A lone tryptophan sits among leucines and alanines in the C-terminal helix of this target, a CHC2-type zinc finger domain-containing protein. The binder is a nanobody, which meets that helix and nearby loops with its three CDRs and part of its framework. Every structure and binding effect described here is a computed prediction, not a measurement.

Target sequence: MRAYQFMEHNILVTISEYLNLTKRKKNYFGLCPFHYDKTPSFAVYPDRNMFHCFGCGAEGDSNDFIEKLCLLAWVRLRHTA

Starting nanobody: EVQLVESGGGLVQPGGSLRLSCAASGFTSSIHLMAWFRQAPGKEREGVSGILAALGTTYYADSVKGRFTISSDNAKNTVYLQMNSLRPEDTAVYYCARIDIMGNDSPLIGLRNYWGKGTLVTVSS

Predicted starting complex, target first:
């Protein structure tokens, strides 16, 4: 059994908690949560432990993903709550 | 039984300071934002400050930047808002909020929000 501590920084595990991803070869693709898009331009690269969106350019590791989600939540709610 | 309990509101003169506290209890461990919102009479509720304690990231409305400081005590599950250089326009009911980020099947992430009852801050001569 692999320790969950190694999985805390696993990009695929982290992002799969929030997005539906489809595997294509080694990599995973889905709809970007940071901009509106009907095309699955959000890529997850498990072997590099990072994400990249071809639509809006957002990229980073697991912590960057969580921080960008929280910024999106703040921006969404600060004037419409 | 989740709870958010604000304290520290009151009456203060312009230029004064107050420190608000928000004690959270009953929540499961998850990625979330803790925030302060305020609502003045006749106005829409607005975000004041937020903190992502897991990463130490903070957010501020432009109107309070440099005057207010958000912080957290993770051991006590408590978030603080230090309010300095208070102005009459800061008069409002201040609400503590917890914002849970939820996964979903749509292109937009879901949010689940929890609100405290609010604490009144009055800044007046």
């Amino acid at each position: 059994m692999r320790a969950y501590q190694f999985m805390e920084h696993n990009i695929l595990v982290t992002i799969s908690e929030y997005l539906n991803l489809t595997k294509r070869k080694k990599n995973y693709f889905g709809l970007c949560p940071f901009h509106y898009d009907k095309t699955p331009s959000f890529a997850v690269y498990p072997d590099r432990n990072m994400f990249h969106c071809f639509g809006c350019g957002a990229e980073g590791d697991s912590n960057d993903f969580i921080e960008k989600l929280c910024l999106l939540a703040w921006v969404r709610l600060r004037h419409t709550a | 039984e989740v709870q958010l309990v604000e304290s520290g509101g009151g009456l203060v003169q312009p230029g004064g300071s107050l420190r608000l506290s928000c004690a959270a209890s009953g929540f499961t461990s998850s990625i979330h934002l803790m925030a302060w919102f305020r609502q003045a009479p006749g106005k829409e509720r607005e975000g004041v400050s937020g903190i992502l304690a897991a990463l130490g990231t903070t957010y501020y409305a432009d109107s309070v930047k440099g005057r207010f400081t958000i912080s957290s005590d993770n051991a006590k599950n408590t978030v603080y808002l230090q309010m300095n250089s208070l102005r009459p326009e800061d008069t409002a009911v201040y609400y503590c909020a917890r914002i849970d980020i939820m996964g979903n099947d749509s292109p937009l992430i879901g949010l689940r929000n929890y609100w405290g009852k609010g604490t009144l801050v009055t800044v007046s001569s």

Numbering runs sequentially along each chain and follows no antibody scheme. All changes are in the binder, and each design is built on and compared with the running best, initially the starting nanobody.

## Design 1: positions 33, 57 and 105

What happens with L33V in CDR1, T57L in CDR2 and D105F in CDR3?

Result: The design is far less likely to bind, by the model. Binder L33 lies against the target's tryptophan, W74, while the shorter valine meets C70 instead. Leucine at 57 cannot make threonine's hydrogen bond to target E67, and phenylalanine at 105 gives up aspartate's bond to target N20. Any of these losses could contribute.

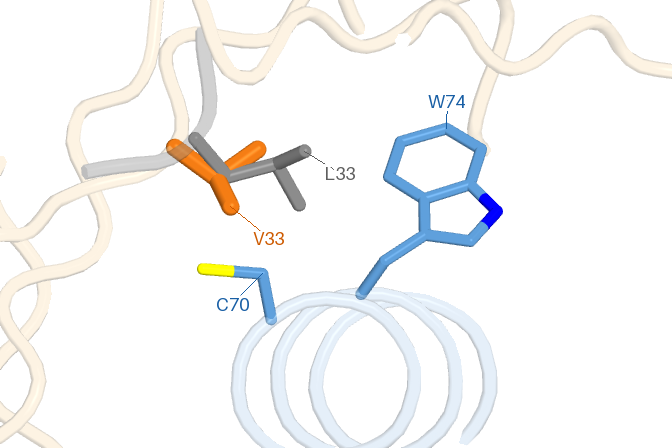
L33V beside target C70 and W74, with the old side chain gray, the new one orange and target residues blue. These views use one predicted model apiece and draw its polar contacts as dashes; the description keeps to bonds found in a majority of the models.

## Design 2: positions 33, 101 and 102

How does L33I fare alongside I101V and M102W in CDR3?

Result: It is predicted to bind more weakly. Isoleucine at 33, branched near the backbone like valine, also trades target W74 for C70. Binder I101 nestles against target Y18, L69 and C70, but valine makes only glancing contacts. Tryptophan at 102 just brushes Y18, as methionine does, so its bulk seems to offer no compensation.

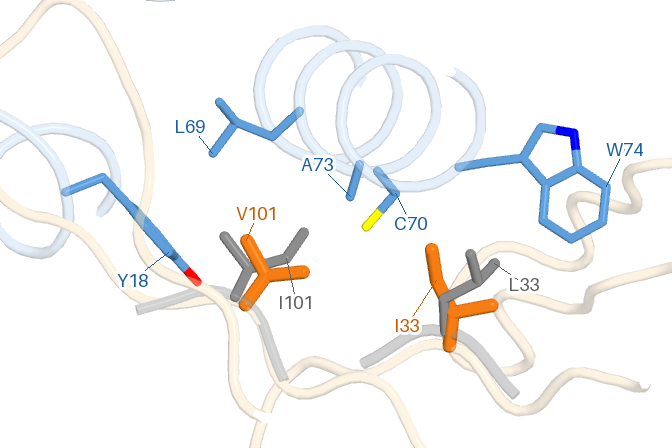
I101V and L33I near target Y18, L69, C70, A73 and W74.

## Design 3: positions 55 and 59

Do two new rings in CDR2, L55H and Y59W, suit the helix?

Result: The pair is predicted to destabilize the complex greatly. The binder shifts, and residue 55 leaves target N63 and E67 for Y4. Binder Y59 rests on target L71 and W74 and hydrogen-bonds to the L71 backbone, whereas tryptophan keeps only the W74 contact, perhaps because its larger ring fits poorly.

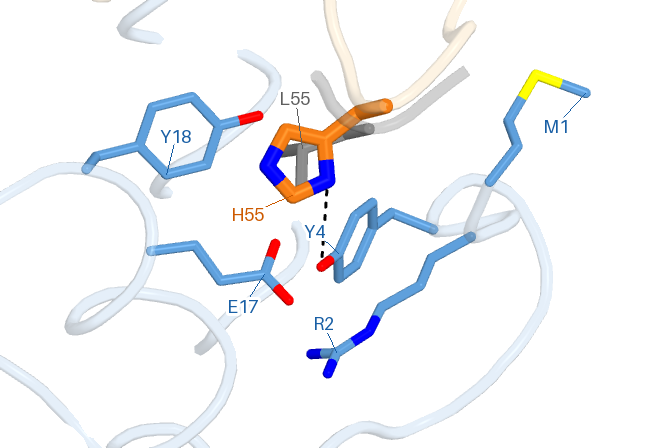
L55H with target M1, R2, Y4, E17 and Y18, the old binder laid onto the new pose.

## Design 4: positions 30, 108 and 109

What follows from S30R in CDR1 with L108G and I109L in CDR3?

Result: Predicted binding is about the same, so none is kept. Binder position 30 has no lasting contact either way, and L108 only grazes target R76. Leucine at 109 loses target P33 and L72 but retains L69 and a backbone hydrogen bond to R76, which may be enough.

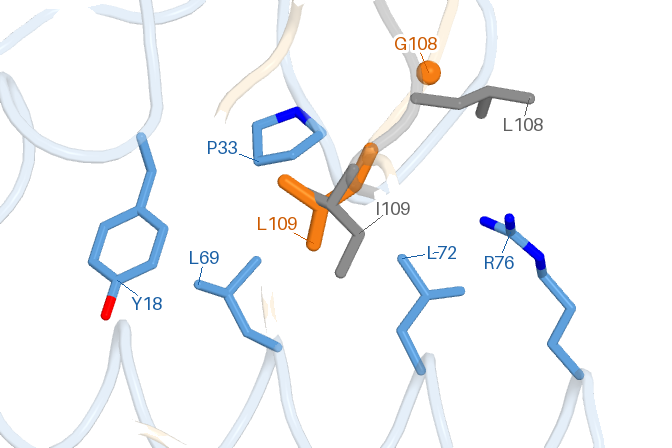
I109L and L108G among target Y18, P33, L69, L72 and R76.

## Design 5: positions 102 and 103

How does CDR3 respond to M102I and G103P?

Result: The design is about as likely to bind, by the model, and is set aside. Before and after, residue 102 skims target Y18 and residue 103 skims E17 and Y18. Proline restricts the backbone far more than glycine, yet the loop appears to accept it.

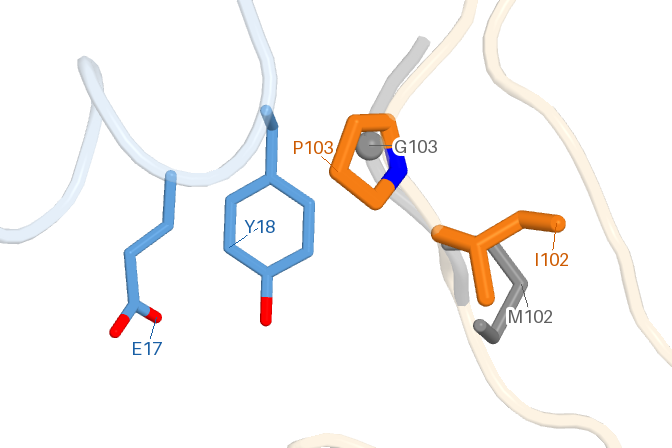
G103P and M102I beside target E17 and Y18.

## Design 6: positions 33, 111 and 113

What if L33V is combined with L111R and N113H in CDR3?

Result: These changes are expected to hurt. Binder L111 covers target A73, R76 and L77, while arginine loses L77 and brings its positive charge close to that of R76, a plausible penalty. Histidine at 113 picks up L77, but valine at 33 again leaves W74, and binder I101 loses target L69 and C70.

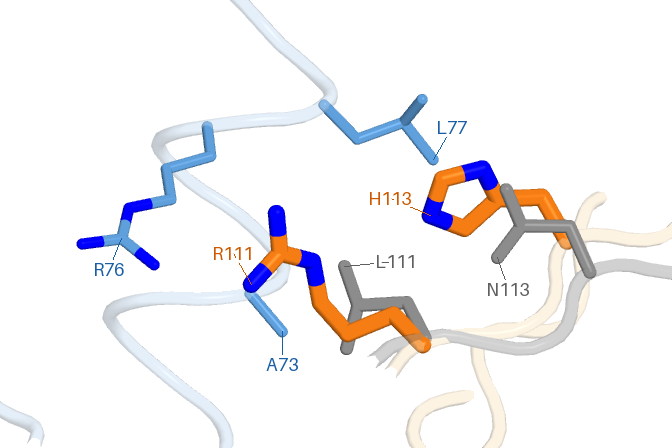
L111R and N113H beside target A73, R76 and L77.

## Design 7: positions 108 and 111

What do L108V and L111K do in CDR3?

Result: The design is predicted to bind much more weakly. The binder moves, neither new residue holds a contact, and binder I109 loses its backbone hydrogen bond to target R76. Lysine is the likelier cause, since it replaces a well-packed leucine with a charge, while position 108 has little contact to lose.

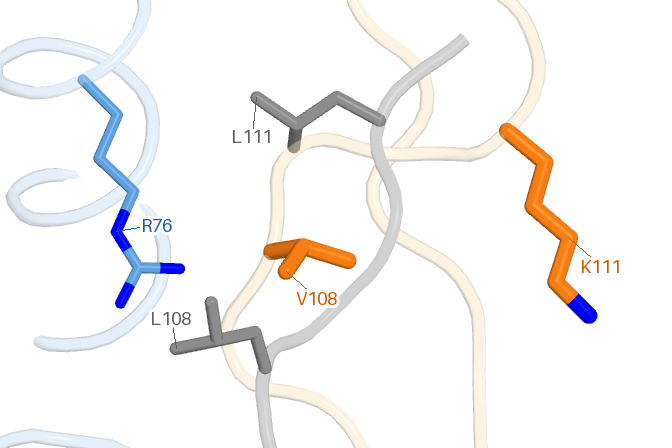
L111K and L108V near target R76, the old binder laid onto the new pose.

## Design 8: positions 59 and 101

Can Y59M and I101Q stand in for the original residues?

Result: Binding is far less likely, by the model, which finds no reliable placement for the binder. The new contacts are therefore unknown. Removing the ring from beside target L71 and W74 could be costly, as could bringing a polar amide toward Y18 and L69.

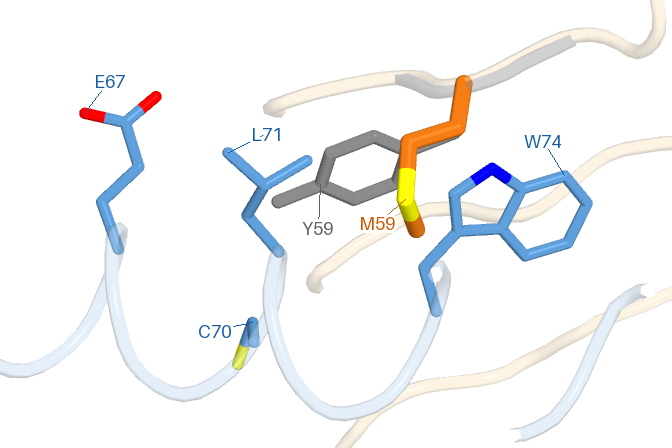
Y59M near target E67, C70, L71 and W74, the variant laid onto the earlier design's pose.

## Design 9: positions 29, 52 and 103

How does G103P fare with S29P in CDR1 and L52N in CDR2?

Result: The design is predicted to bind more tightly and becomes the running best. Binder P103 now rests on target Y18, N52 keeps leucine's contact with C70, and P29 makes no steady contact. Binder L33 gains target A73 and L55 gains I66, although Y59 loses its hydrogen bond and framework R45 and W115 release A81. The prolines may steady their loops, but G103P brought no gain in design 5, and no single change can be credited.

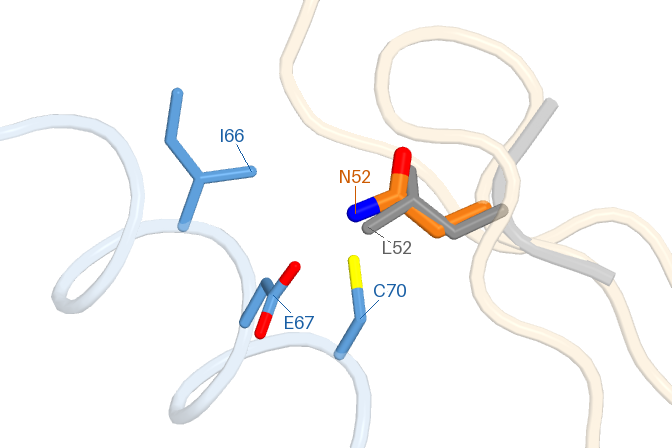
L52N beside target I66, E67 and C70.

## Design 10: positions 59, 101 and 103

What comes of Y59D, I101T and the reversal P103G?

Result: The set is expected to hurt greatly, and no trustworthy pose emerges. The running best uses these side chains to cover target L71, W74, Y18 and L69. A carboxylate at 59 and a hydroxyl at 101 probably suit those largely nonpolar surfaces poorly.

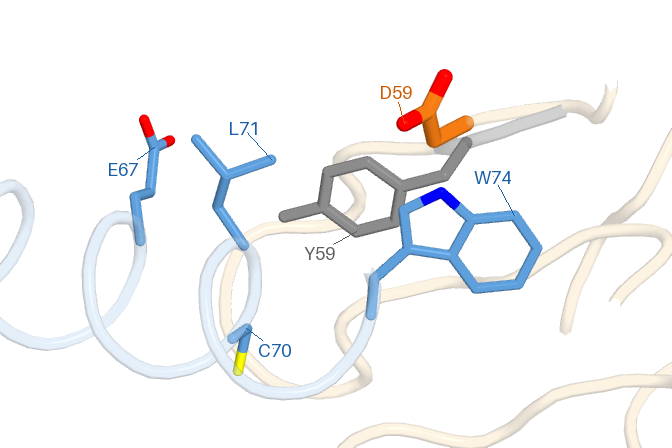
Y59D near target E67, C70, L71 and W74, the variant laid onto the earlier design's pose.

## Design 11: positions 99, 101 and 108

What happens when I99V, I101V and L108F redistribute bulk in CDR3?

Result: Predicted binding hardly changes, and the running best stays. The valines preserve the isoleucines' contacts, 99 with target L77 and 101 with Y18 and L69, so valine can serve at 101 in this setting. Phenylalanine at 108 reaches target Y36 and R76, while binder L111 loses L77.

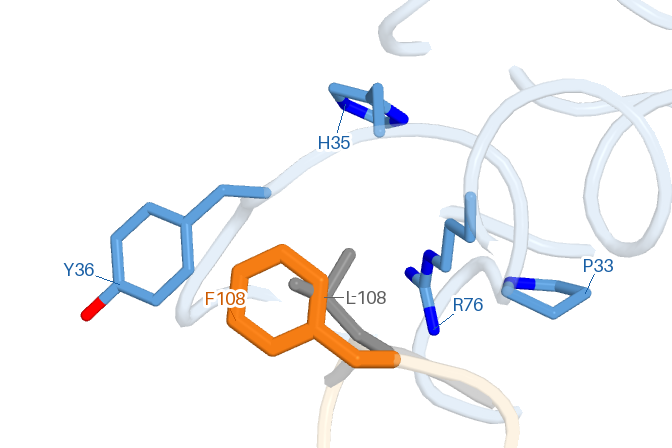
L108F among target P33, H35, Y36 and R76.

## Design 12: positions 33, 59 and 109

How do L33I, Y59I and I109Q work together?

Result: They are predicted to destabilize the complex severely. The pose shifts, residue 33 exchanges target A73 and W74 for C70, and residue 59 loses L71. Glutamine at 109 keeps neither isoleucine's packing on target P33, L69 and L72 nor its backbone bond to R76. Since leucine was tolerated there, nonpolar character may matter more than exact shape.

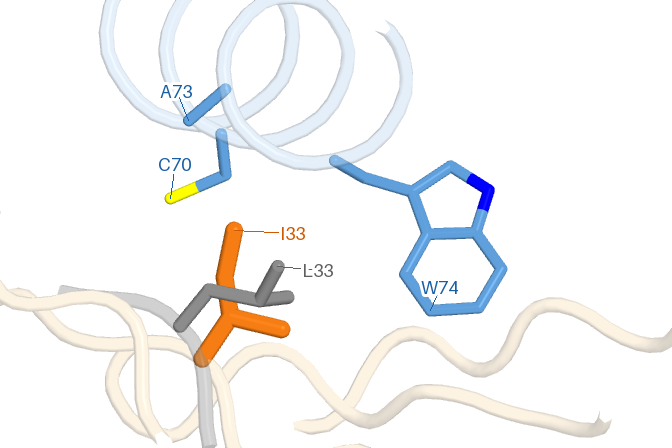
L33I beside target C70, A73 and W74.

## Design 13: positions 101 and 113

What is the effect of two new charges in CDR3, I101K and N113D?

Result: Predicted binding is much weaker. Lysine still touches target Y18 but loses L69, and aspartate drops asparagine's faint contact with L77. Nearby, binder L111 loses target R76 and L77. Both charges arrive beside nonpolar surfaces, where shedding water is probably costly.

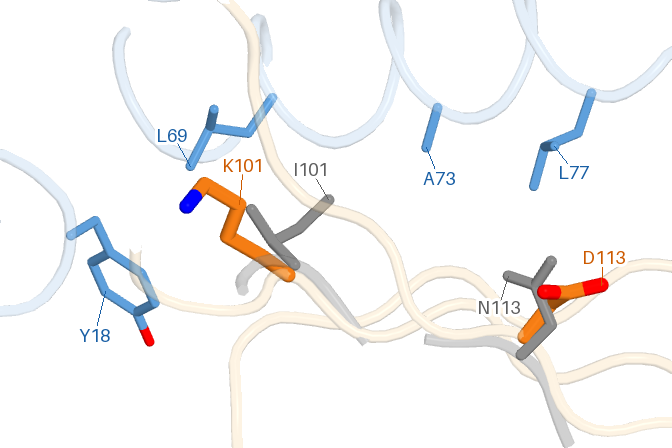
I101K and N113D near target Y18, L69, A73 and L77.

## Design 14: positions 107 and 108

How do P107S and L108G meet the target's zinc finger loop?

Result: They are expected neither to help nor to hurt, and are not kept. Serine retains proline's contact with target Y36 and hydrogen-bonds to the D37 backbone, while glycine makes a backbone bond with C32. These gains may be offset as binder L33 loses target A73 and I109 loses L69.

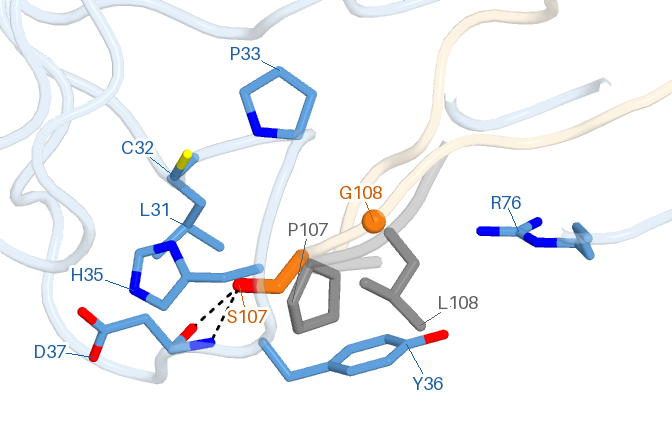
P107S and L108G with target L31, C32, P33, H35, Y36, D37 and R76.

## Design 15: positions 30 and 108

What if L108G is paired with S30G instead?

Result: This design is more likely to bind, by the model, and becomes the running best. The glycines touch only lightly, 30 at target Y18 and 108 at C32, P33 and H35. Elsewhere, binder I31 gains target F65 and N104 forms a backbone hydrogen bond with Y18. Added flexibility may let the loops settle, though L108G brought no gain with its earlier partners.

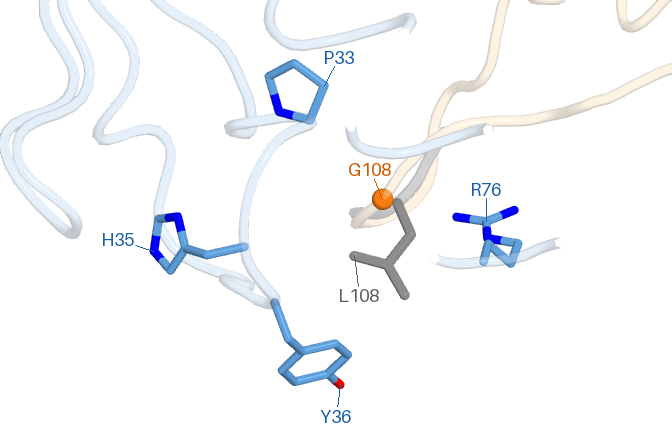
L108G near target P33, H35, Y36 and R76.

## Design 16: positions 106 and 110

How do S106G and G110K affect CDR3?

Result: The pair is predicted to stabilize the complex, and both are carried forward. Residue 106 just brushes target L31 before and after, and residue 110 has no steady partner. Framework R45 regains target A81, but the contacts do little to explain the improvement.

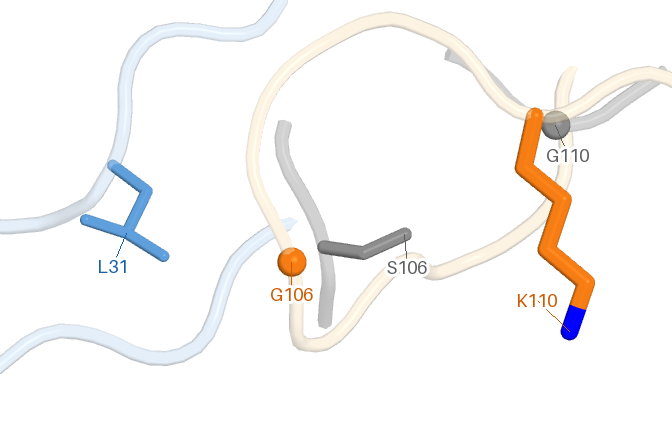
S106G and G110K with target L31.

## Design 17: positions 55, 106 and 111

What follows from L55F, G106L and L111D?

Result: The design is predicted to bind far more weakly. Phenylalanine keeps leucine's contacts with target N63, I66 and E67 and adds backbone hydrogen bonds to R2 and Q5, while leucine at 106 finds no partner. Aspartate at 111 loses target L77 and only grazes A73. With arginine and lysine there also appearing in poorer designs, the patch seems to disfavor either charge.

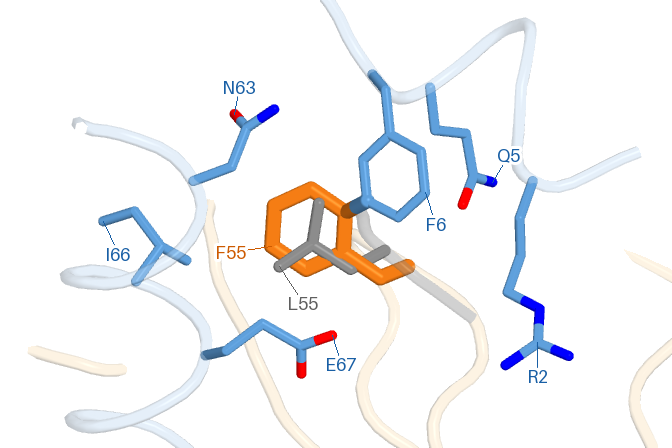
L55F among target R2, Q5, F6, N63, I66 and E67.

## What the target asks of a binder

The overall best is design 16, carrying S29P, S30G, L52N, G103P, S106G, L108G and G110K. It is far more likely to bind than the start, by the model, and its interface is predicted with confidence.

Final sequence: EVQLVESGGGLVQPGGSLRLSCAASGFTPGIHLMAWFRQAPGKEREGVSGINAALGTTYYADSVKGRFTISSDNAKNTVYLQMNSLRPEDTAVYYCARIDIMPNDGPGIKLRNYWGKGTLVTVSS

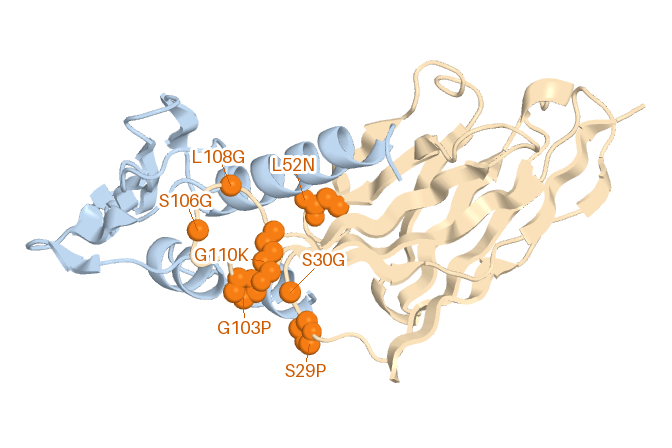
The whole final complex, with the target pale blue, the binder pale orange and side chains that differ from the start as orange spheres.

The predictions favor nonpolar cover for the target's helix: leucine at binder 33 against A73 and W74, tyrosine at 59 against L71 and W74, and leucine at 111 against A73 and L77. They favor isoleucine or a similar aliphatic residue at 101 for target Y18 and L69, and at 109 for L69 and L72. Binder I31, L55, I99 and framework F37 extend this surface.

Hydrogen bonds border it in the model, from binder T57 to target E67 and D105 to N20, and from the binder's backbone to Y18, C32, P33, R76 and R78. The predicted gains come with changes at the margins, mostly to glycine or proline, that leave the central side chains in place.

Because changes came in groups, individual effects remain inferences. Still, the predictions favor avoiding valine or isoleucine at 33, any of the tested replacements for Y59, polar side chains at 101 and 109, and a charge of either sign at 111.